# Editing a minibinder against primosomal replication protein N

The target is primosomal replication protein N from Pseudomonadota, which helps bacteria restart stalled DNA replication. Its site spans a short helix, the loop that follows and neighbouring strands, mixing nonpolar surface with charged side chains.

Target sequence: MEGRVLANDGLRRTPAGLASLNLRLGHESPQREAGHERKVQCELEAVAYGDPAMRLAALTEGATVGLAGFLERKSLRDPRPILHITEFEIKE

Starting binder, 93 residues: SRRLLEKVRGMSPVRAYDYLYKLHKAYGRRTFGSEELARRFAWAVMEEMADELIRALATKDPGERARRLLAALDRMEVVMKREEAAMRARLAQ

A model of the two together, with the target as the first chain:
């Protein structure tokens, strides 16, 4: 997916010492559904670990990034989805 | 360094930071001969420098941006040398 950075929480470390980065993303795209075109809009939280976290650390608000990965719940007690970034392309 | 400033001053913040991260990984590979050690080295330097580098790269006024970025790059060299020495000491045990 393609997203615009709404917030970047900055680099942190997990208890295991792995770099982590939390982002909030805005998504807006044209889509085709059941033969009709529509525009979709949403916000999504995303997280990166390790090399992707280091490489994306300086994303600023308004930057555009292409992202791929998987969805998971934020925690055992919070079923809201968060995108785990495994692949990315900085588009600006 | 001034050469490094000229390389990154025209880049967006995310591209400049990624470039500097990769540069330190490459240096780490040459210096320590291990991808794992190179990554640890680059992480240590870039994590410590992140706030200062990002503030400098986000500065709107071009002259002030260049001055802040040069100062950040100069400090990064000091951090890099310190981290190299620390890693050499650990490996010598």
């Amino acid at each position: 997916m393609e997203g615009r950075v709404l917030a970047n929480d900055g680099l942190r470390r997990t208890p295991a010492g792995l770099a982590s980065l939390n982002l909030r993303l805005g998504h807006e795209s044209p889509q085709r559904e059941a033969g009709h075109e529509r525009k979709v809009q949403c916000e999504l939280e995303a997280v990166a670990y390790g090399d992707p976290a280091m490489r994306l650390a300086a994303l600023t608000e308004g930057a555009t990034v292409g992202l791929a990965g998987f969805l998971e719940r934020k925690s055992l007690r919070d079923p809201r989805p968060i995108l785990h970034i495994t692949e990315f392309e900085i588009k600006e | 360094s001034r050469r490094l400033l000229e390389k990154v001053r025209g880049m967006s913040p995310v591209r400049a930071y990624d470039y500097l991260y990769k540069l330190h990984k490459a240096y780490g590979r040459r210096t320590f001969g291990s991808e794992e050690l190179a990554r640890r080295f680059a992480w240590a330097v870039m994590e410590e420098m992140a706030d200062e580098l990002i503030r400098a790269l986000a500065t709107k006024d071009p002259g002030e941006r260049a001055r802040r970025l040069l100062a950040a790059l100069d400090r990064m060299e000091v951090v890099m040398k310190r981290e190299e020495a620390a890693m050499r000491a650990r490996l010598a045990q």

All structures and binding changes here are a computer model's predictions, not measurements. Each mutant is compared with the parent sequence, meaning the best design so far. Edits are always in the binder, whose second and third helices face the target.

## The two contact helices

Q: Does binding survive Val14 to Thr and Asp18 to Asn intact?

A: No, it is predicted to weaken greatly. In the parent, Val14 nestles among target Leu56, Ala58, Leu59 and Ile90, while Asp18 forms a salt bridge with target Arg55. The mutant cannot be placed reliably. Threonine brings a hydroxyl into nonpolar surroundings and asparagine removes the charge, so either could be responsible.

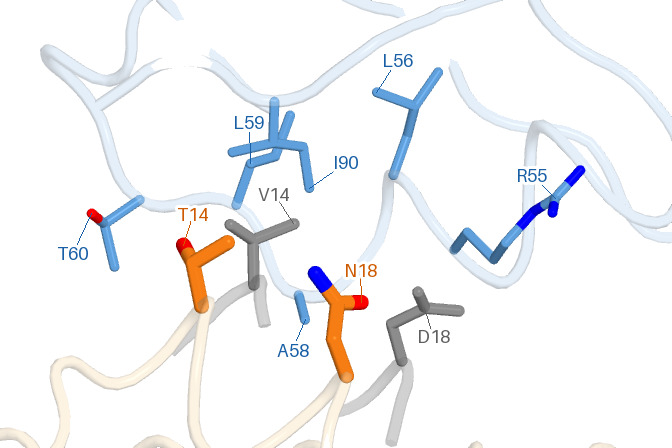
Val14 to Thr and Asp18 to Asn near target Arg55, Leu56, Leu59 and Ile90, with old side chains gray, new ones orange and target residues blue. Throughout, dashed lines are the polar contacts of just the one model drawn; a bond that most other predictions lack is treated as absent in the text.

Q: Would Trp43 to Leu help or hurt the interaction with the target?

A: Hurt, and badly, in the prediction. Trp43 lies against target Leu18, Ala19, Gly50 and Met54, and with leucine no dependable complex emerges. Leucine is hydrophobic too, but probably lacks the broad, flat face to cover this patch.

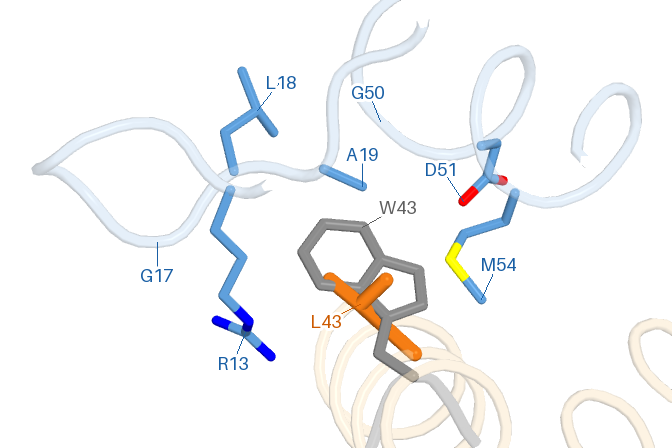
Trp43 to Leu beside target Leu18, Ala19, Gly50 and Met54.

Q: True or false: with Asp18 to Glu, the binder no longer binds as well as the parent sequence.

A: True, it is predicted to bind far less well. Asp18 both rests against target Arg55 and pairs with its charge, whereas the mutant's placement is uncertain. Glutamate keeps the charge but adds a methylene, which suggests that reach matters here.

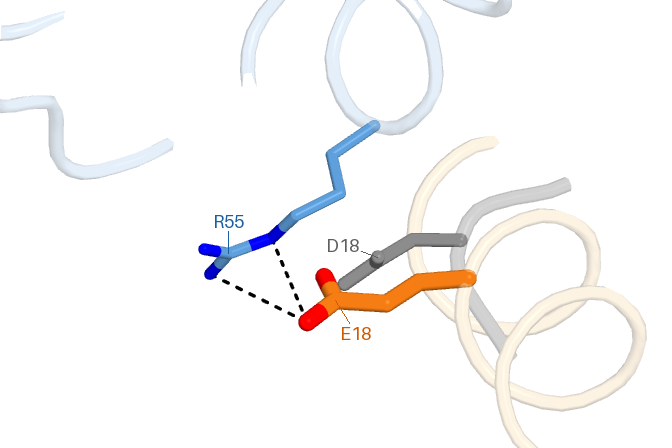
Asp18 to Glu beside target Arg55.

Q: Which direction does binding move with Ser12 to Gly and Lys25 to Arg?

A: Steeply downward, as modelled. Ser12, in a loop, hydrogen-bonds to target Glu92, and Lys25 pairs with target Asp51. The mutant finds no convincing fit. Arginine stays positive, while glycine loses the hydroxyl and may loosen the loop, making it the likelier culprit, though neither edit is tested alone.

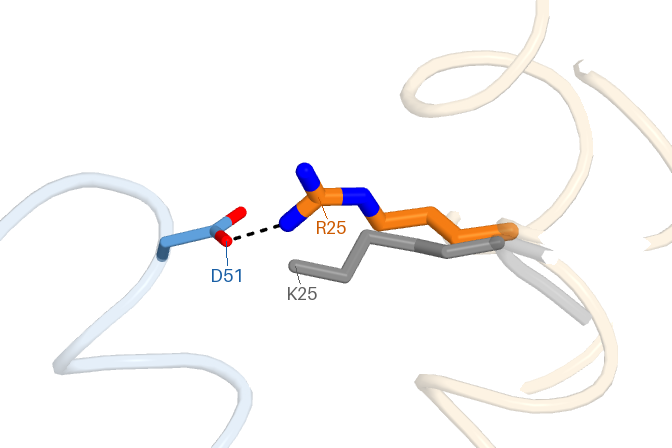
Lys25 to Arg beside target Asp51.

Q: If Tyr17 to Met and Ala44 to Gln went into the binder, would the complex be more or less stable?

A: Much less stable, by prediction. Tyr17 covers target Ala57 and Ala58, Ala44 has no lasting target contact, and the mutant's arrangement is unresolved. Flexible methionine may cover the alanines less well than a ring, or glutamine may crowd its neighbours.

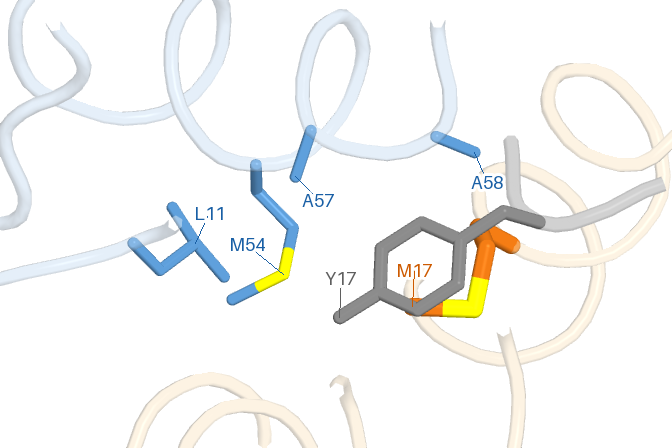
Tyr17 to Met near target Leu11, Met54, Ala57 and Ala58.

Q: Would a mutant with Arg15 to Asn, Asp18 to Gln and Trp43 to Gln bind weaker than the parent sequence, or stronger?

A: Far weaker, the model expects. Arg15 forms a salt bridge with target Glu92 and a hydrogen bond to the backbone of target Ile90. The edits remove its charge, the charge facing target Arg55 and the ring on target Met54. No credible complex remains, and the blame cannot be divided.

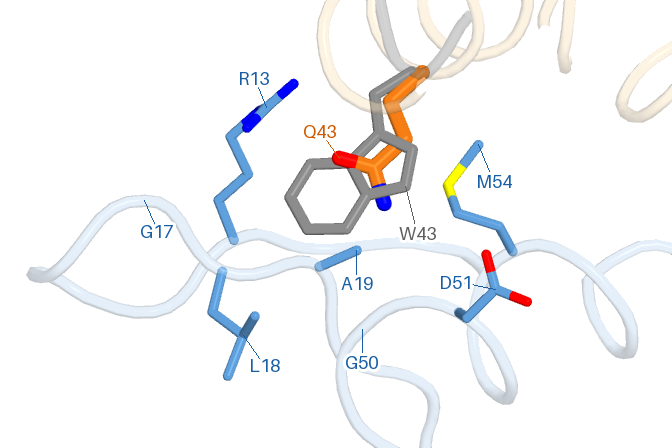
Trp43 to Gln, overlaid on the parent's pose, near target Leu18, Ala19 and Met54.

Q: Does binding survive Lys25 to Glu intact?

A: No, predicted binding falls sharply. The parent's salt bridge to target Asp51 cannot form with glutamate, and the mutant has no trustworthy placement. Repulsion between the two acids is a plausible cause.

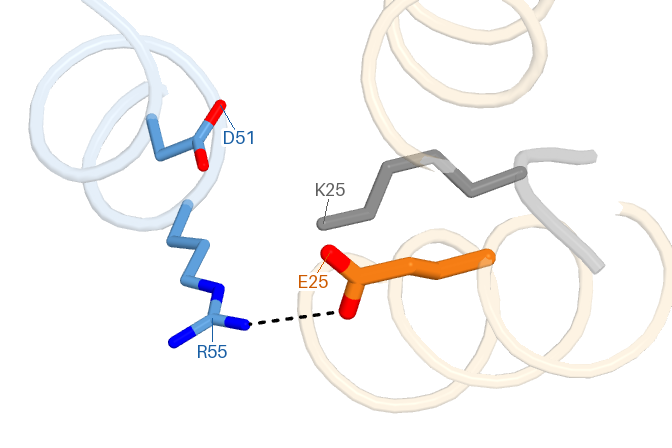
Lys25 to Glu near target Asp51 and Arg55.

## Around target Met54 and Arg55

Q: Would Trp43 to Phe help or hurt the interaction?

A: Help, according to the prediction. Phenylalanine keeps the contacts with target Leu18, Ala19 and Met54 and trades Gly50 for Arg13, while binder Met46 now settles against target Met54. Given leucine's result, the patch seems to favor an aromatic ring, with the smaller ring fitting better. Phe43 joins the parent sequence.

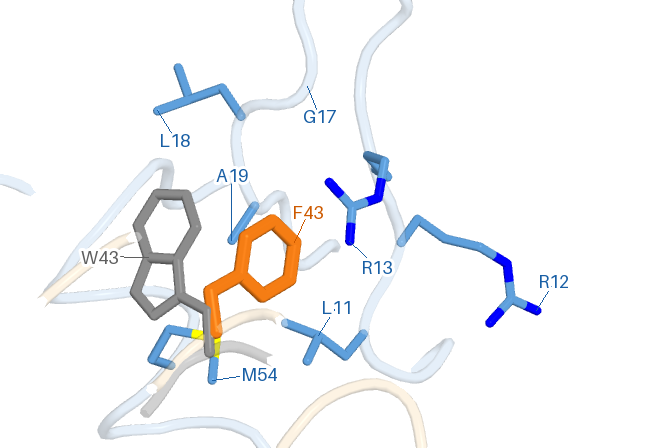
Trp43 to Phe near target Arg13, Leu18, Ala19 and Met54.

Q: True or false: with Arg15 to Gly, Tyr17 to Met and Asp18 to Gln, the binder no longer binds as well as the parent sequence.

A: True, by a wide predicted margin. The edits take away the charges facing target Glu92 and Arg55 and the ring over target Met54, Ala57 and Ala58. Glycine may also destabilize the helix. The model cannot settle on a complex, and no single edit is singled out.

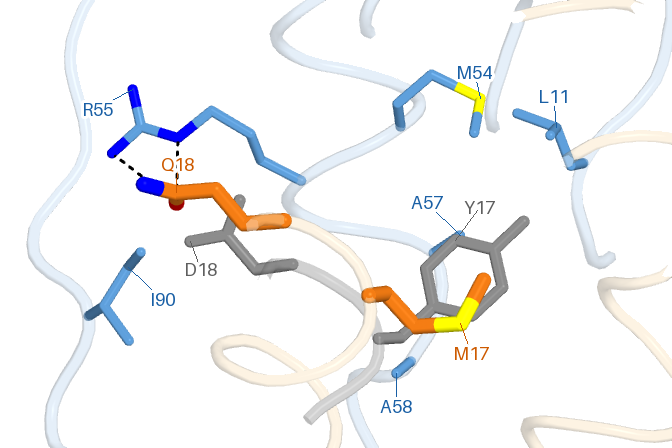
Tyr17 to Met and Asp18 to Gln near target Met54, Arg55, Ala57 and Ala58.

Q: Which direction does binding move with Tyr17 to Phe and Lys25 to Arg?

A: Upward, as computed. Phe17 still covers target Ala57 and Ala58, though it loses tyrosine's contact with Met54, and Arg25 keeps the salt bridge to target Asp51. The contacts do not explain the gain. Shedding a hydroxyl may suit the nonpolar surface, or arginine may pair better with the acid. Both edits are carried forward, and arginine's acceptance here casts more suspicion on the earlier Ser12 to Gly.

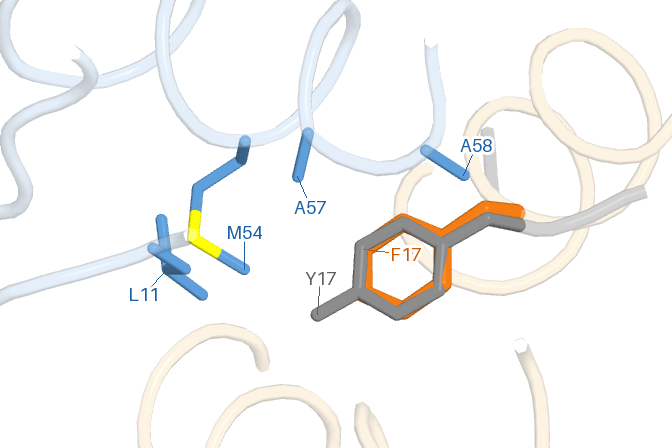
Tyr17 to Phe near target Leu11, Met54, Ala57 and Ala58.

Q: If Val14 to Phe and Tyr21 to Asn went in, would the complex be more or less stable?

A: Far less stable, the model predicts. Phe14 keeps target Ile90 but leaves Leu56, Ala58 and Leu59 for Arg55 and Phe88. Asn21 touches only target Met54, losing tyrosine's hydrogen bond to Asp51 and its packing on Asp51 and Arg55. Binder Phe43 and Glu47 gain some packing, but the hydrogen bonds from binder Ser12 and Arg15 vanish. An oversized residue at 14 and an undersized one at 21 may together shift the helix.

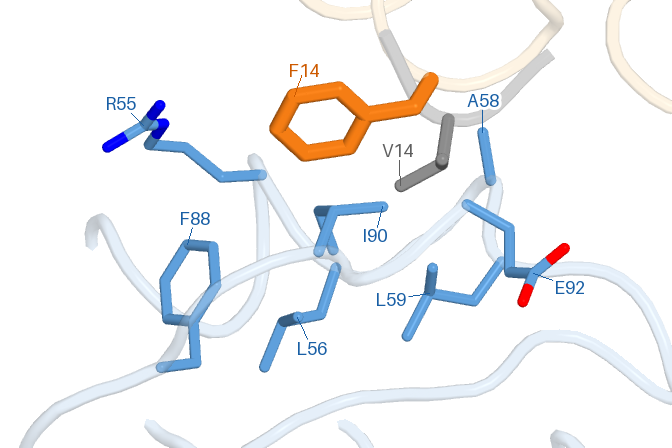
Val14 to Phe among target Arg55, Leu56, Leu59, Phe88 and Ile90.

Q: Would a mutant with Phe17 to Tyr and Asp18 to Glu bind weaker or stronger?

A: Much weaker, by prediction. The parent's contacts with target Ala57, Ala58 and Arg55 give way to an uncertain arrangement. Tyr17 was tolerated in earlier parents, whereas Glu18 was damaging alone, so glutamate is the probable cause.

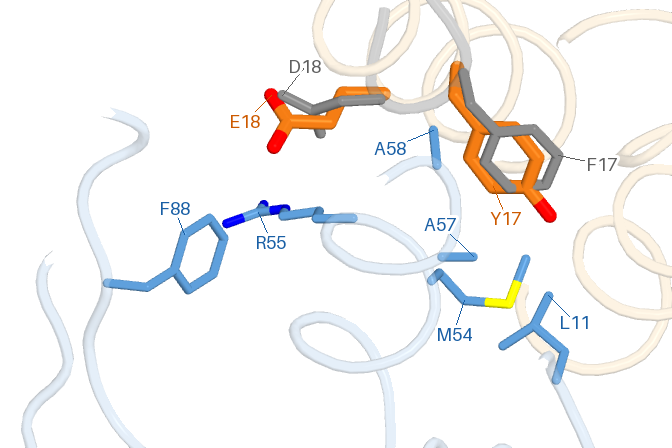
Phe17 to Tyr and Asp18 to Glu near target Arg55, Ala57 and Ala58.

Q: Does binding survive Phe17 to Ser and Asp18 to Ser intact?

A: No, modelled binding drops a long way. Serine can neither cover target Ala57 and Ala58 as a ring does nor balance the charge of target Arg55. No reliable fit is found, and either loss could account for that.

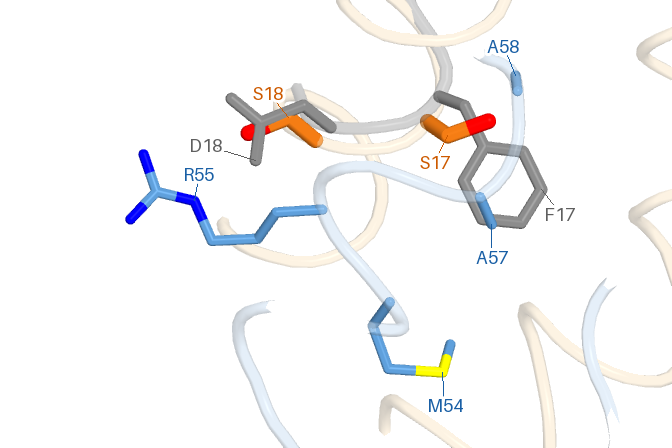
Phe17 to Ser and Asp18 to Ser, overlaid on the parent's pose, near target Arg55, Ala57 and Ala58.

## The patch around target Leu11 and the neighbouring helix

Q: Would Glu47 to Tyr help or hurt the interaction?

A: Neither, really, in the prediction. Glu47 forms a salt bridge with target Arg13, whereas tyrosine lies along target Leu11, Arg12 and Arg13. The new packing seems to make up for the lost charge pair. The parent sequence stays unchanged.

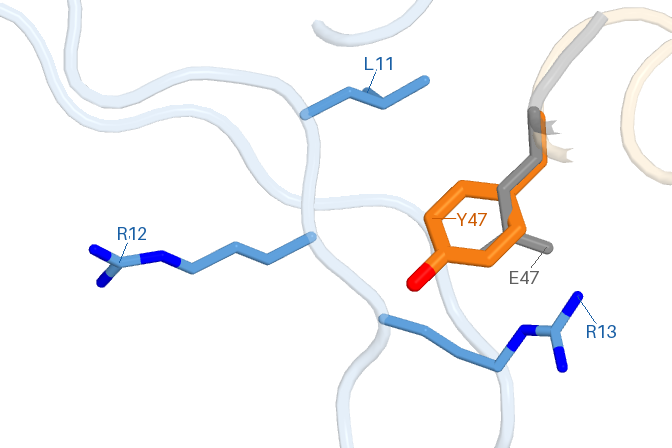
Glu47 to Tyr beside target Leu11, Arg12 and Arg13.

Q: True or false: with Glu47 to Tyr, Ala50 to Trp and Ala58 to Arg, the binder no longer binds as well as the parent sequence.

A: False; it is predicted to bind better now. Tyr47 makes the same exchange as before. Neither binder alanine had a lasting target contact, but Trp50 reaches target Gly10, Leu11, Ala57 and Ala58, and Arg58 grazes target Ala58, Leu59 and Thr60. Binder Phe43 also regains target Leu18. Since Tyr47 alone changed little, the gain probably involves the other edits or their combination. All three are carried forward.

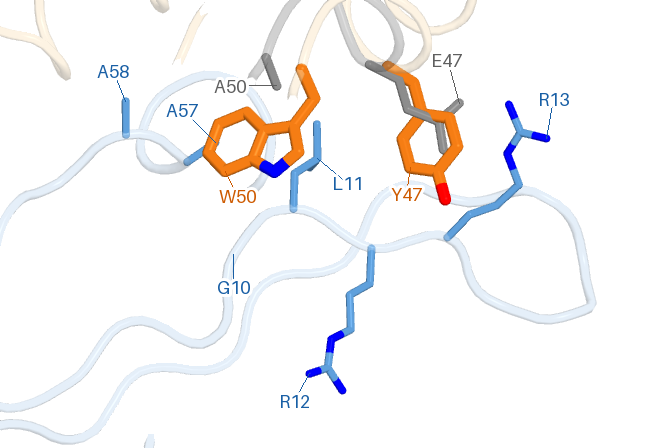
Glu47 to Tyr and Ala50 to Trp near target Gly10, Leu11, Arg13, Ala57 and Ala58.

Q: Which direction does binding move with Val14 to Asn, Arg15 to Ala and Met46 to Phe?

A: Far downward, as predicted. Polar Asn14 only skims the nonpolar pocket that valine filled, and Ala15 loses the links to target Ile90 and Glu92. Binder Pro13, Phe17 and Asp18 lose some packing too. Phe46 still meets target Met54, so the first two edits look likelier causes.

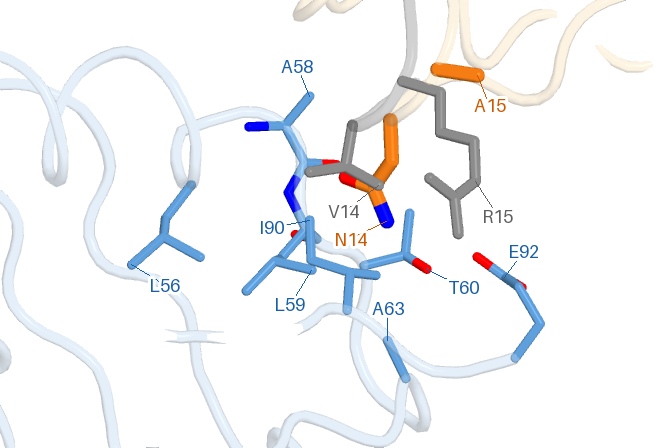
Val14 to Asn and Arg15 to Ala near target Leu56, Leu59, Ile90 and Glu92.

Q: If Tyr21 to His, Lys22 to Glu and Trp50 to Thr went in, would the complex be more or less stable?

A: Much less stable, as modelled. His21 retains only target Met54, giving up Asp51 and Arg55. Glu22 removes a like charge near target Arg55 but forms no lasting contact, and Thr50 just brushes target Leu11. Binder Pro13, Val14 and Arg15 also lose contacts. Any relief from repulsion seems outweighed by the other changes.

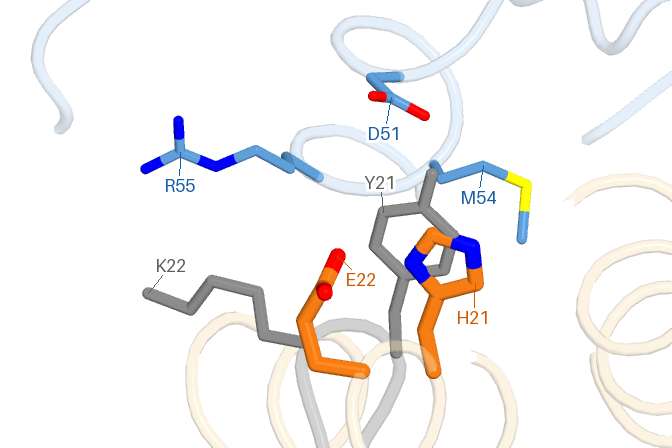
Tyr21 to His and Lys22 to Glu near target Asp51, Met54 and Arg55.

Q: Would a mutant with Met49 to Asn, Trp50 to Ala and Arg55 to Lys bind weaker or stronger?

A: Probably neither; predicted binding is roughly equal. Binder positions 49 and 55 make no lasting target contact before or after. Ala50 only grazes target Leu11, and binder Phe43 loses target Leu18. The contacts do not explain why this costs so little. Trp50 appears dispensable here, which points to position 21 or 22 in the previous mutant. The parent sequence is retained.

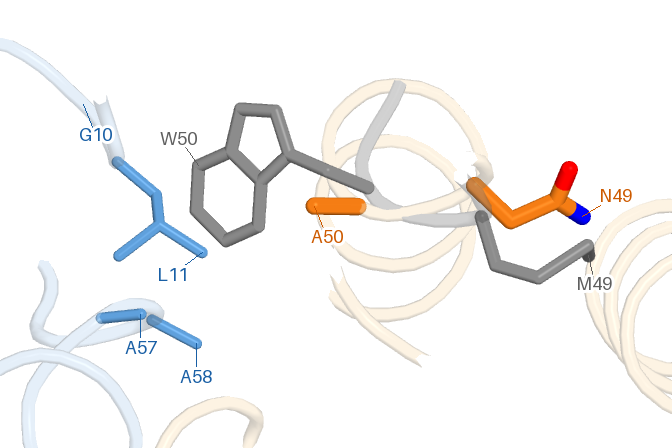
Trp50 to Ala and Met49 to Asn near target Gly10, Leu11, Ala57 and Ala58.

## The whole interface

The best design carries Tyr17 to Phe, Lys25 to Arg, Trp43 to Phe, Glu47 to Tyr, Ala50 to Trp and Ala58 to Arg. It is predicted to bind far better than the starting binder, with a confidently modelled interface.

Final sequence: SRRLLEKVRGMSPVRAFDYLYKLHRAYGRRTFGSEELARRFAFAVMYEMWDELIRALRTKDPGERARRLLAALDRMEVVMKREEAAMRARLAQ

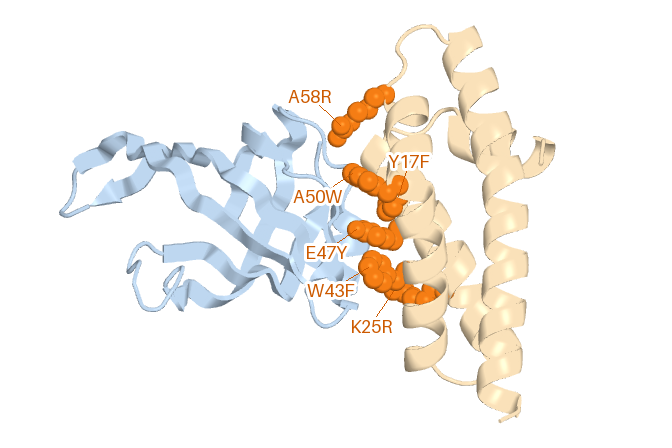
The final complex, with the target pale blue, the binder pale orange and side chains that differ from the start as orange spheres.

The predictions favor a nonpolar centre edged with matched charges. The clearest evidence, from single edits, supports phenylalanine at binder position 43 against target Leu18, Ala19 and Met54, aspartate at 18 facing target Arg55, and a positive side chain at 25 facing target Asp51.

Combined edits suggest, less firmly, keeping compact Val14 in the pocket by target Leu56 and Ile90, a ring at 17 over target Ala57 and Ala58, Tyr21 reaching target Asp51, and Ser12 and Arg15 beside target Glu92. Positions 47 and 50 are more forgiving: glutamate or tyrosine serves at 47, and tryptophan at 50 adds contact without appearing essential.

The predictions argue against a nonaromatic side chain at 43, a longer acid at 18 and a negative charge at 25. They also urge caution with polar or bulky residues at 14, an uncharged residue at 15 or 18, and smaller replacements for the rings at 17 and 21.